Client: The target is the bacterial UPF0235 protein SUTH_00263: MTWLTADDQGVTLRLHIQPGAKKTEAVGLHGEALKIRLAAPPVDGKANACLIAFLADRLGVARAAVSLVSGESSRAKRVRVCGVDRTSVAGAFPIHH

My starting nanobody is: EVQLLESGGGLVQPGGSLRLSCAASGFTISKHNMYWVRQAPGKGPEWVSTIFKDDNTIYYADSVKGRFTISRDNSKNTLYLQMNSLRAEDTAVYYCAKRGARESKSSSGYRGQGTLVTVSS

Predicted complex (target, then binder):
């Protein structure tokens, strides 16, 4: 998985974000990133908050375990999730080419 | 105390079936995303299937799609994996796993000791 880097403490996700959708969902790949549609406007940090909540819910972790590493105002984002491993992420987002 | 206990493994011929059980205690399985993960001898862990808590969404690894079925019985607080059309490459220790609760540092989201499935002629 090109969008996933794992270590002993957690994972780092490379994401492509599409705000303004009707439903928040992972929808495949955008280049080497995981593409996620967000049911949130692209304003006032609402898209980032929606993304954090979605990832926490799908991965079964507290929101505090999810942090934005880069791309706060960009569609290309890197997100760190602590307390999960590669198999947990594969099970939450089973995306294939 | 959160505990998961897998059972139902054994020796089966190719093409056979087994049903694995995962008895949960210390939490309610319907309130959490639940997983089956397997580890073949000498290999790293491989995700098998997920059942999500709120929308009951179910995913399968491509290697098991159409052959395996995940389910749960909330009255028994038990997760199941029905395995049909078993193949030699399905030989592994099977674990059920939980995410979303406070986690022990000794595991990545609570899993049991596993149950061995051996598929051999």

Where does it sit?

Consultant: It covers target residues D57 to G60 and D85 to P94. The binder's N33 hydrogen-bonds to the target backbone at D57 and R58, and its T50 does so at G91. Binder residues Y35, W47, F52 and Y59 supply aromatic packing, while R99 forms a salt bridge with target D85. Numbering is sequential along each chain, not by an antibody scheme. Every structure, gain and loss here is a computational estimate rather than a measurement.

Client: What does D55Y do?

Consultant: It is disfavored by the calculation. Neither side chain at this CDR2 position keeps a target contact, so the cost may be indirect: binder W47 loses target T87, and R99 loses its salt bridge to target D85.

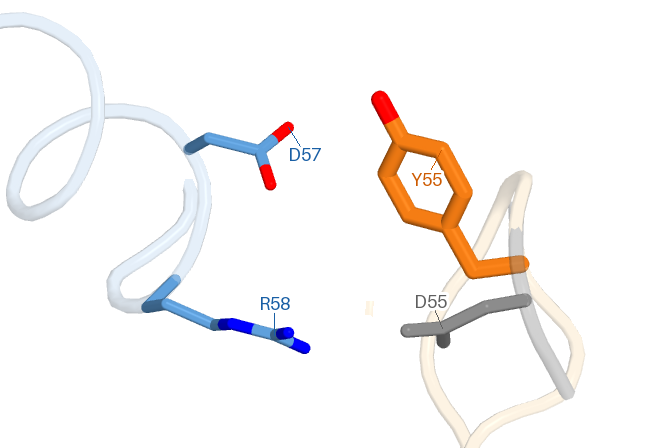
D55Y is shown with target D57 and R58, with the old side chain gray, the new one orange and target residues blue. Each close-up shows one of several predicted models, with close polar atoms joined by dashes; the description keeps to bonds found in a majority of the models.

Client: And R102S/S108R?

Consultant: That is a predicted gain, and the variant becomes the parent for further substitutions. In CDR3, position 102 has no lasting contact before or after, and 108 only grazes target D85 either way. The contacts don't explain the gain.

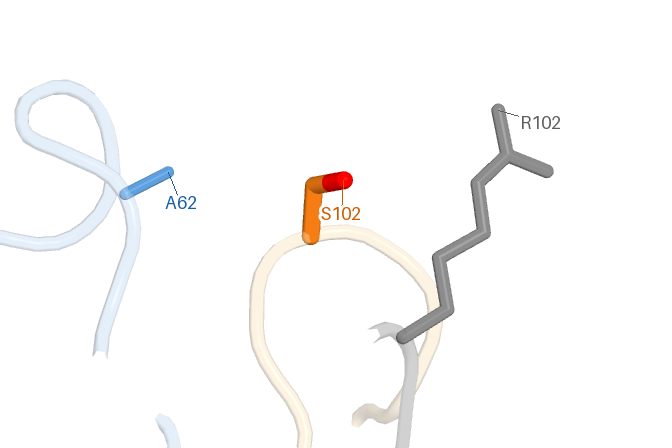
R102S is shown with target A62, the old binder overlaid on the new pose.

Client: What about T50N?

Consultant: Predicted affinity falls sharply. In the parent, this CDR2 threonine hydrogen-bonds to the backbone of target G91; the variant cannot be placed reliably. Asparagine can also form hydrogen bonds, but its different reach and shape probably fit poorly here.

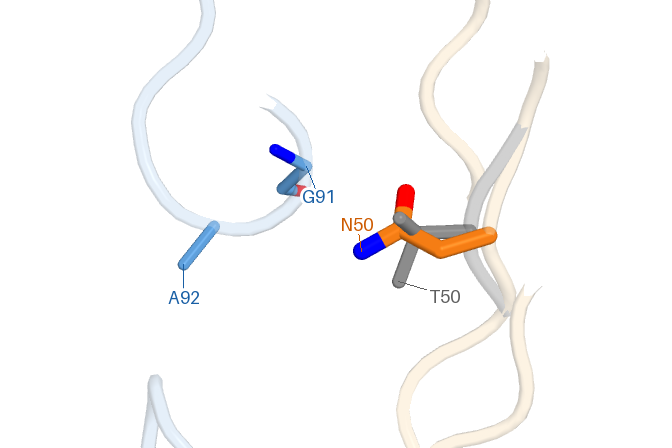
T50N is shown with target G91 and A92, the variant overlaid on the parent's pose.

Client: How does R99P/G100Q fare?

Consultant: It is less likely to bind, by the model. Proline in CDR3 keeps arginine's contact with target G60 but gives up the packing against V84, the salt bridge to D85 and the hydrogen bond to S88. Binder Q100, like the glycine, only brushes the target. A new backbone bond between binder S107 and target V84 apparently cannot compensate.

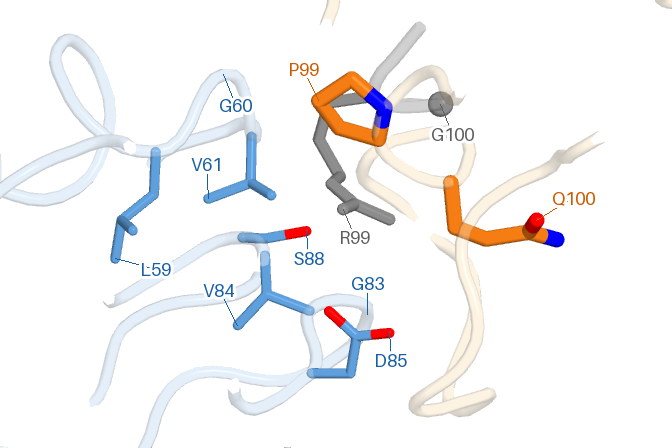
R99P/G100Q is shown with target residues including G60, V84, D85 and S88.

Client: What happens with A101F?

Consultant: Predicted affinity rises, making this the parent. Alanine hardly reaches target G60, whereas phenylalanine rests against target T87 and makes backbone hydrogen bonds to D85 and T87. Its CDR3 neighbors R99 and S102 gain backbone bonds to target S88 and D85, respectively. The larger side chain may help seat the whole loop.

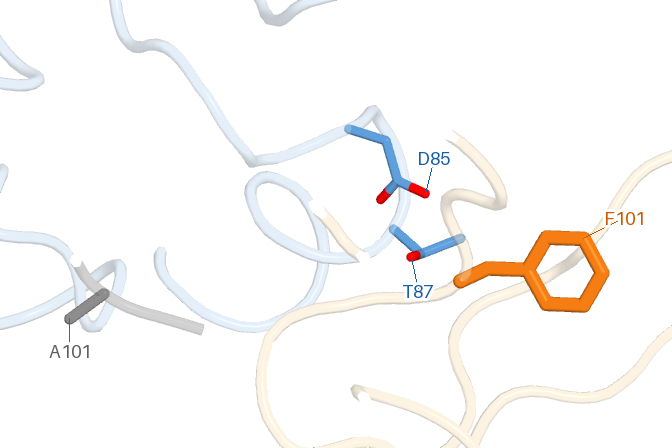
A101F is shown with target D85 and T87, the old binder overlaid on the new pose.

Client: And N33I/N56G?

Consultant: A large predicted loss, with no dependable model of the complex. Isoleucine lacks the amide with which N33, in CDR1, can bond to the backbone of target D57 and R58. N56, in CDR2, has no stable contact in the parent, so I suspect position 33, though the pair doesn't isolate it.

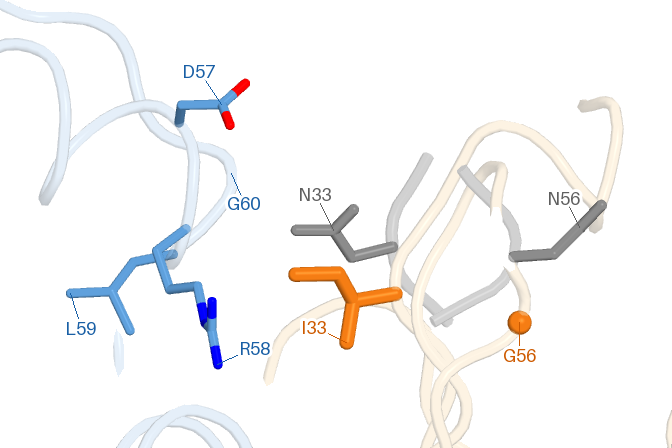
N33I/N56G is shown with target D57, R58, L59 and G60.

Client: What does G109P do?

Consultant: The calculation disfavors it. Neither residue at this CDR3 position holds a target contact. Binder D62 gains one with target H96, but binder V37 and F101 both stop packing against target T87, perhaps because proline restricts the loop's shape.

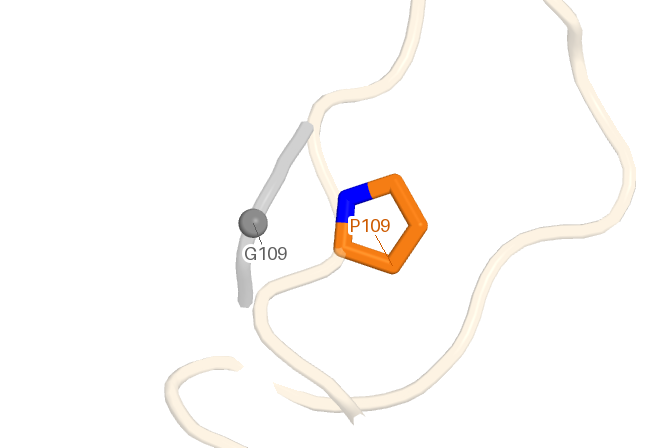
G109P is shown with the old binder overlaid on the new pose and no target residue near enough to draw.

Client: How about D55E/R99L?

Consultant: Predicted affinity falls steeply. R99 lies against target V61 and V84 and makes a backbone bond to S88; leucine just rests against S88. Binder position 55 loses its faint contact with target R58. The pose shifts, separating binder W47 from target A90 and binder F101 from target T87. Either substitution could be responsible.

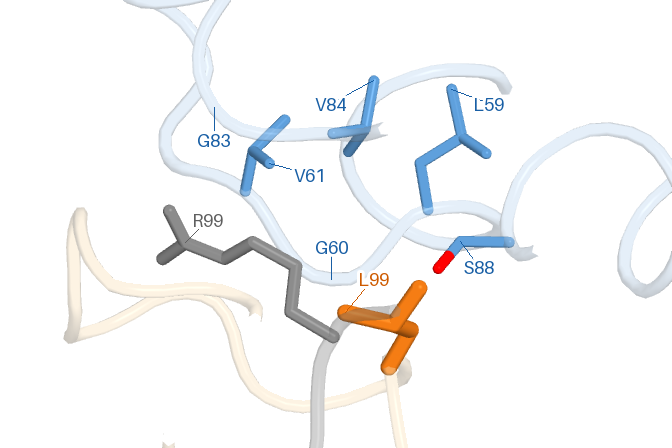
R99L is shown with target residues including V61, V84 and S88.

Client: And N33V/R99E?

Consultant: This variant is much less likely to bind, by the model, and its placement is uncertain. Valine removes the amide at binder position 33, while glutamate puts a negative charge near acidic target D85. Both are plausible costs, but they cannot be separated.

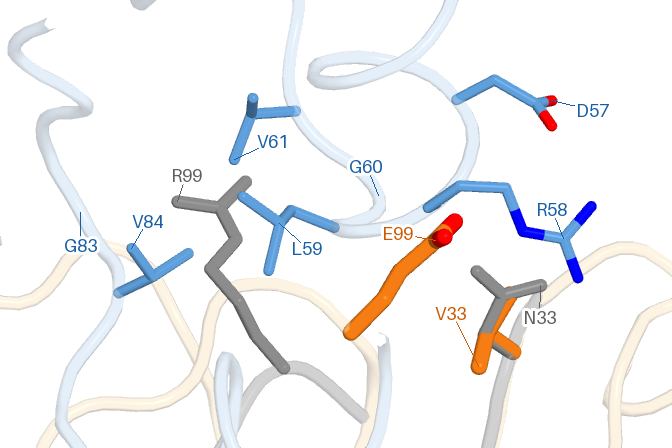
N33V/R99E is overlaid on the parent's pose, with target residues including D57, R58, V61 and V84.

Client: What about R99M/G109P?

Consultant: It is favored by the calculation and becomes the parent. The pose shifts, and methionine trades arginine's contacts at target V61 and V84 for packing against L59, S88, G91 and A92. A flexible, unbranched side chain plausibly suits that largely nonpolar patch. Binder P109 now meets target D85, and binder Y35 moves from target G91 to T87 and S88, although F101 loses its bond to target T87. Since G109P alone is a predicted loss, methionine either outweighs it or works with it.

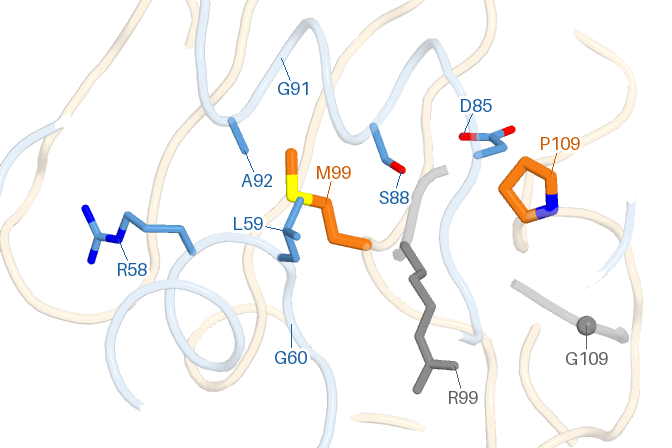
R99M/G109P is shown with target residues including L59, D85, S88, G91 and A92.

Client: How does Y35F/F52Y fare?

Consultant: It brings a large predicted loss. Without its hydroxyl, CDR1 position 35 keeps target S88 but loses T87. With an added hydroxyl, CDR2 position 52 keeps target R58 but swaps packing against A92 for a hydrogen bond to its backbone. Binder D55 also loses a salt bridge to target R58, and binder D62 a bond to target H97. At least one ring seems sensitive to a single hydroxyl.

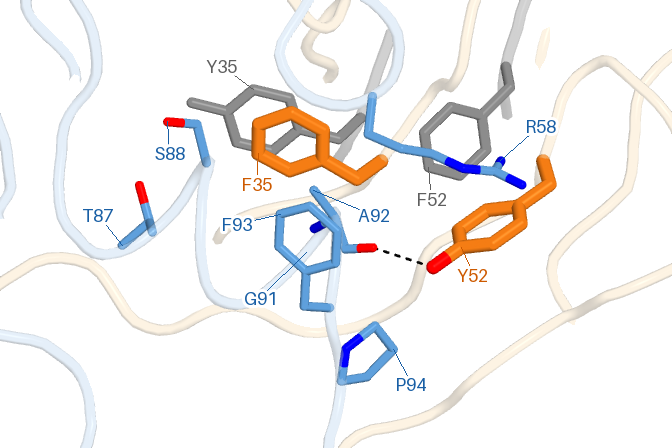
Y35F/F52Y is shown with target residues including R58, T87, S88 and A92.

Client: And T50N/M99S?

Consultant: The calculation strongly disfavors it, and no trustworthy pose emerges. Serine is probably too short to cover methionine's patch, but T50N is already very costly alone and could account for the result.

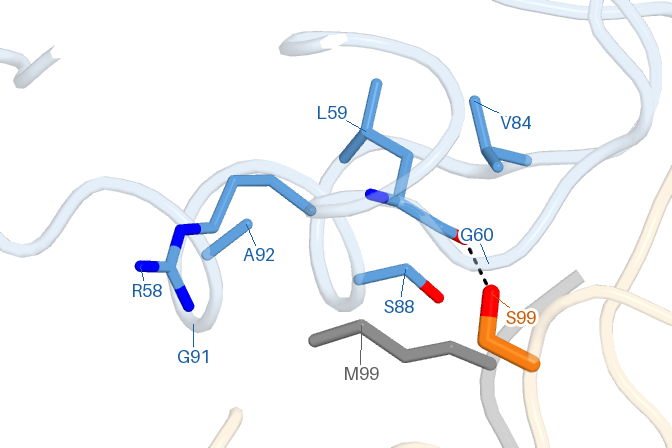
M99S is shown with target residues including L59, S88, G91 and A92.

Client: What happens with T57S/M99A?

Consultant: Predicted affinity falls. Alanine only skims target L59 and G60 in place of methionine's packing, and CDR2 position 57 loses its light touch on target R58. The pose shifts: binder N33 loses its bond to target D57, and binder Y35 leaves target T87 and S88 for G91.

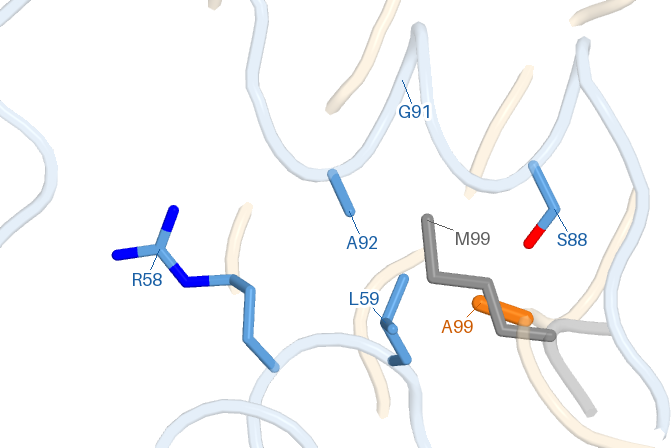
M99A is shown with target R58, L59, S88, G91 and A92.

Client: How about Y59V/S102R?

Consultant: By the model, it is far less likely to bind. Valine in CDR2 still meets target P94, though probably less broadly than an aromatic ring. Binder position 102 loses a marginal contact with target G83. Elsewhere, binder N33, Y35 and D55 lose their interactions with target D57, T87 and R58, respectively. Neither substitution can be singled out.

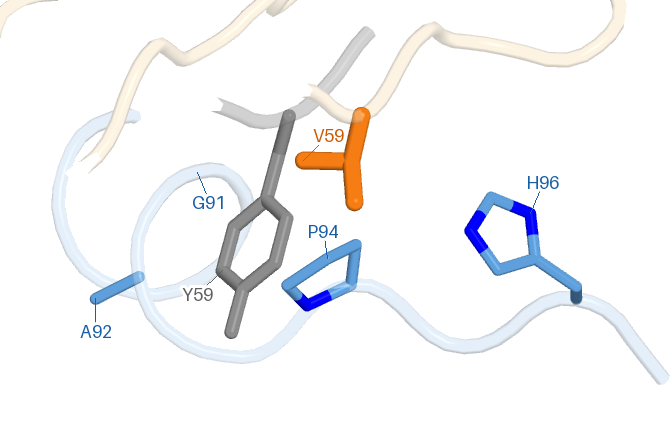
Y59V is shown with target G91, A92, P94 and H96.

Client: And T50A/Y59A?

Consultant: Predicted affinity drops greatly, and the complex cannot be modelled with confidence. The alanines remove both the hydroxyl facing target G91 and the ring against target P94, probably weakening two neighboring anchors at once.

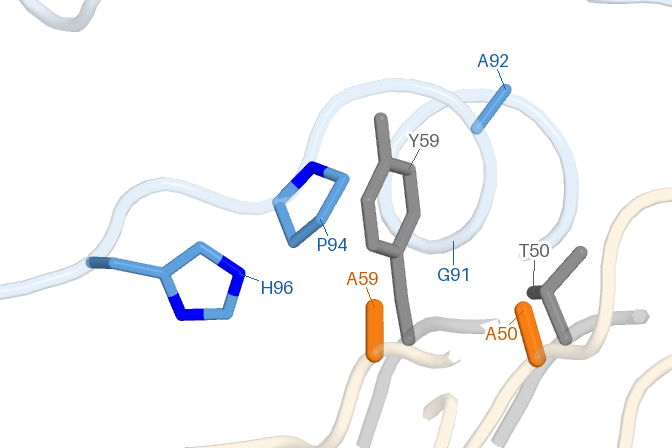
T50A/Y59A is shown with target G91, A92, P94 and H96.

Client: What does T57S do alone?

Consultant: It is a predicted loss. Removing the methyl group ends a glancing contact with target R58, and binder N33, Y35 and D55 again lose interactions with target D57, T87 and R58, despite new packing elsewhere. Threonine may help shape CDR2. The T57S/M99A loss therefore cannot be assigned simply to alanine.

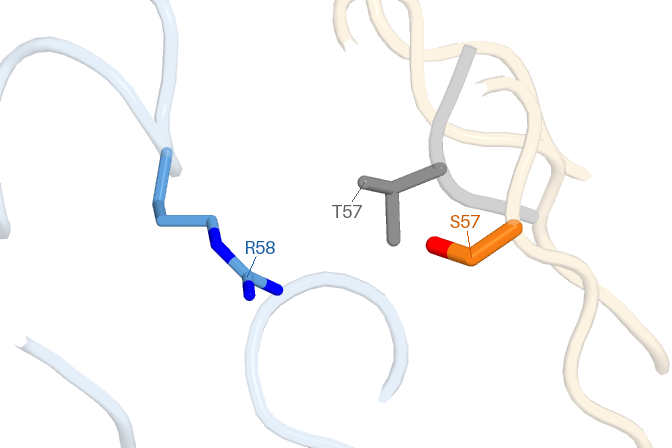
T57S is shown with target R58.

Client: Which design is best overall?

Consultant: The one carrying R99M/A101F/S108R/G109P together with R102S, a large predicted gain over the start with a confidently modelled interface: EVQLLESGGGLVQPGGSLRLSCAASGFTISKHNMYWVRQAPGKGPEWVSTIFKDDNTIYYADSVKGRFTISRDNSKNTLYLQMNSLRAEDTAVYYCAKMGFSESKSSRPYRGQGTLVTVSS

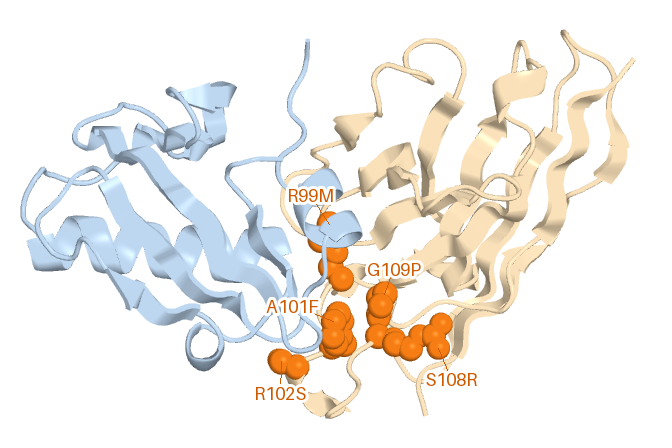
The whole complex is shown with the target pale blue, the binder pale orange and side chains that differ from the start as orange spheres.

Client: So what does this target want from a binder?

Consultant: The predictions favor compact polar side chains that reach its backbone: binder N33 at target D57 and R58, and binder T50 at target G91. Around these they favor keeping the binder's aromatics: Y35 against target T87 and S88, F52 against R58 and A92, and W47 and Y59 against P94. Binder K53 and D55 complement the charges of target D57 and R58.

In CDR3, they favor phenylalanine at 101, which ends up against target G83 and V84, and methionine at 99 paired with proline at 109. Only A101F is a predicted gain in isolation; R102S/S108R helps for unclear reasons.

They argue against T50N and, from paired substitutions only, against branched nonpolar residues at binder position 33 or small ones at 59. Even positions with little target contact need care, as D55Y and T57S show.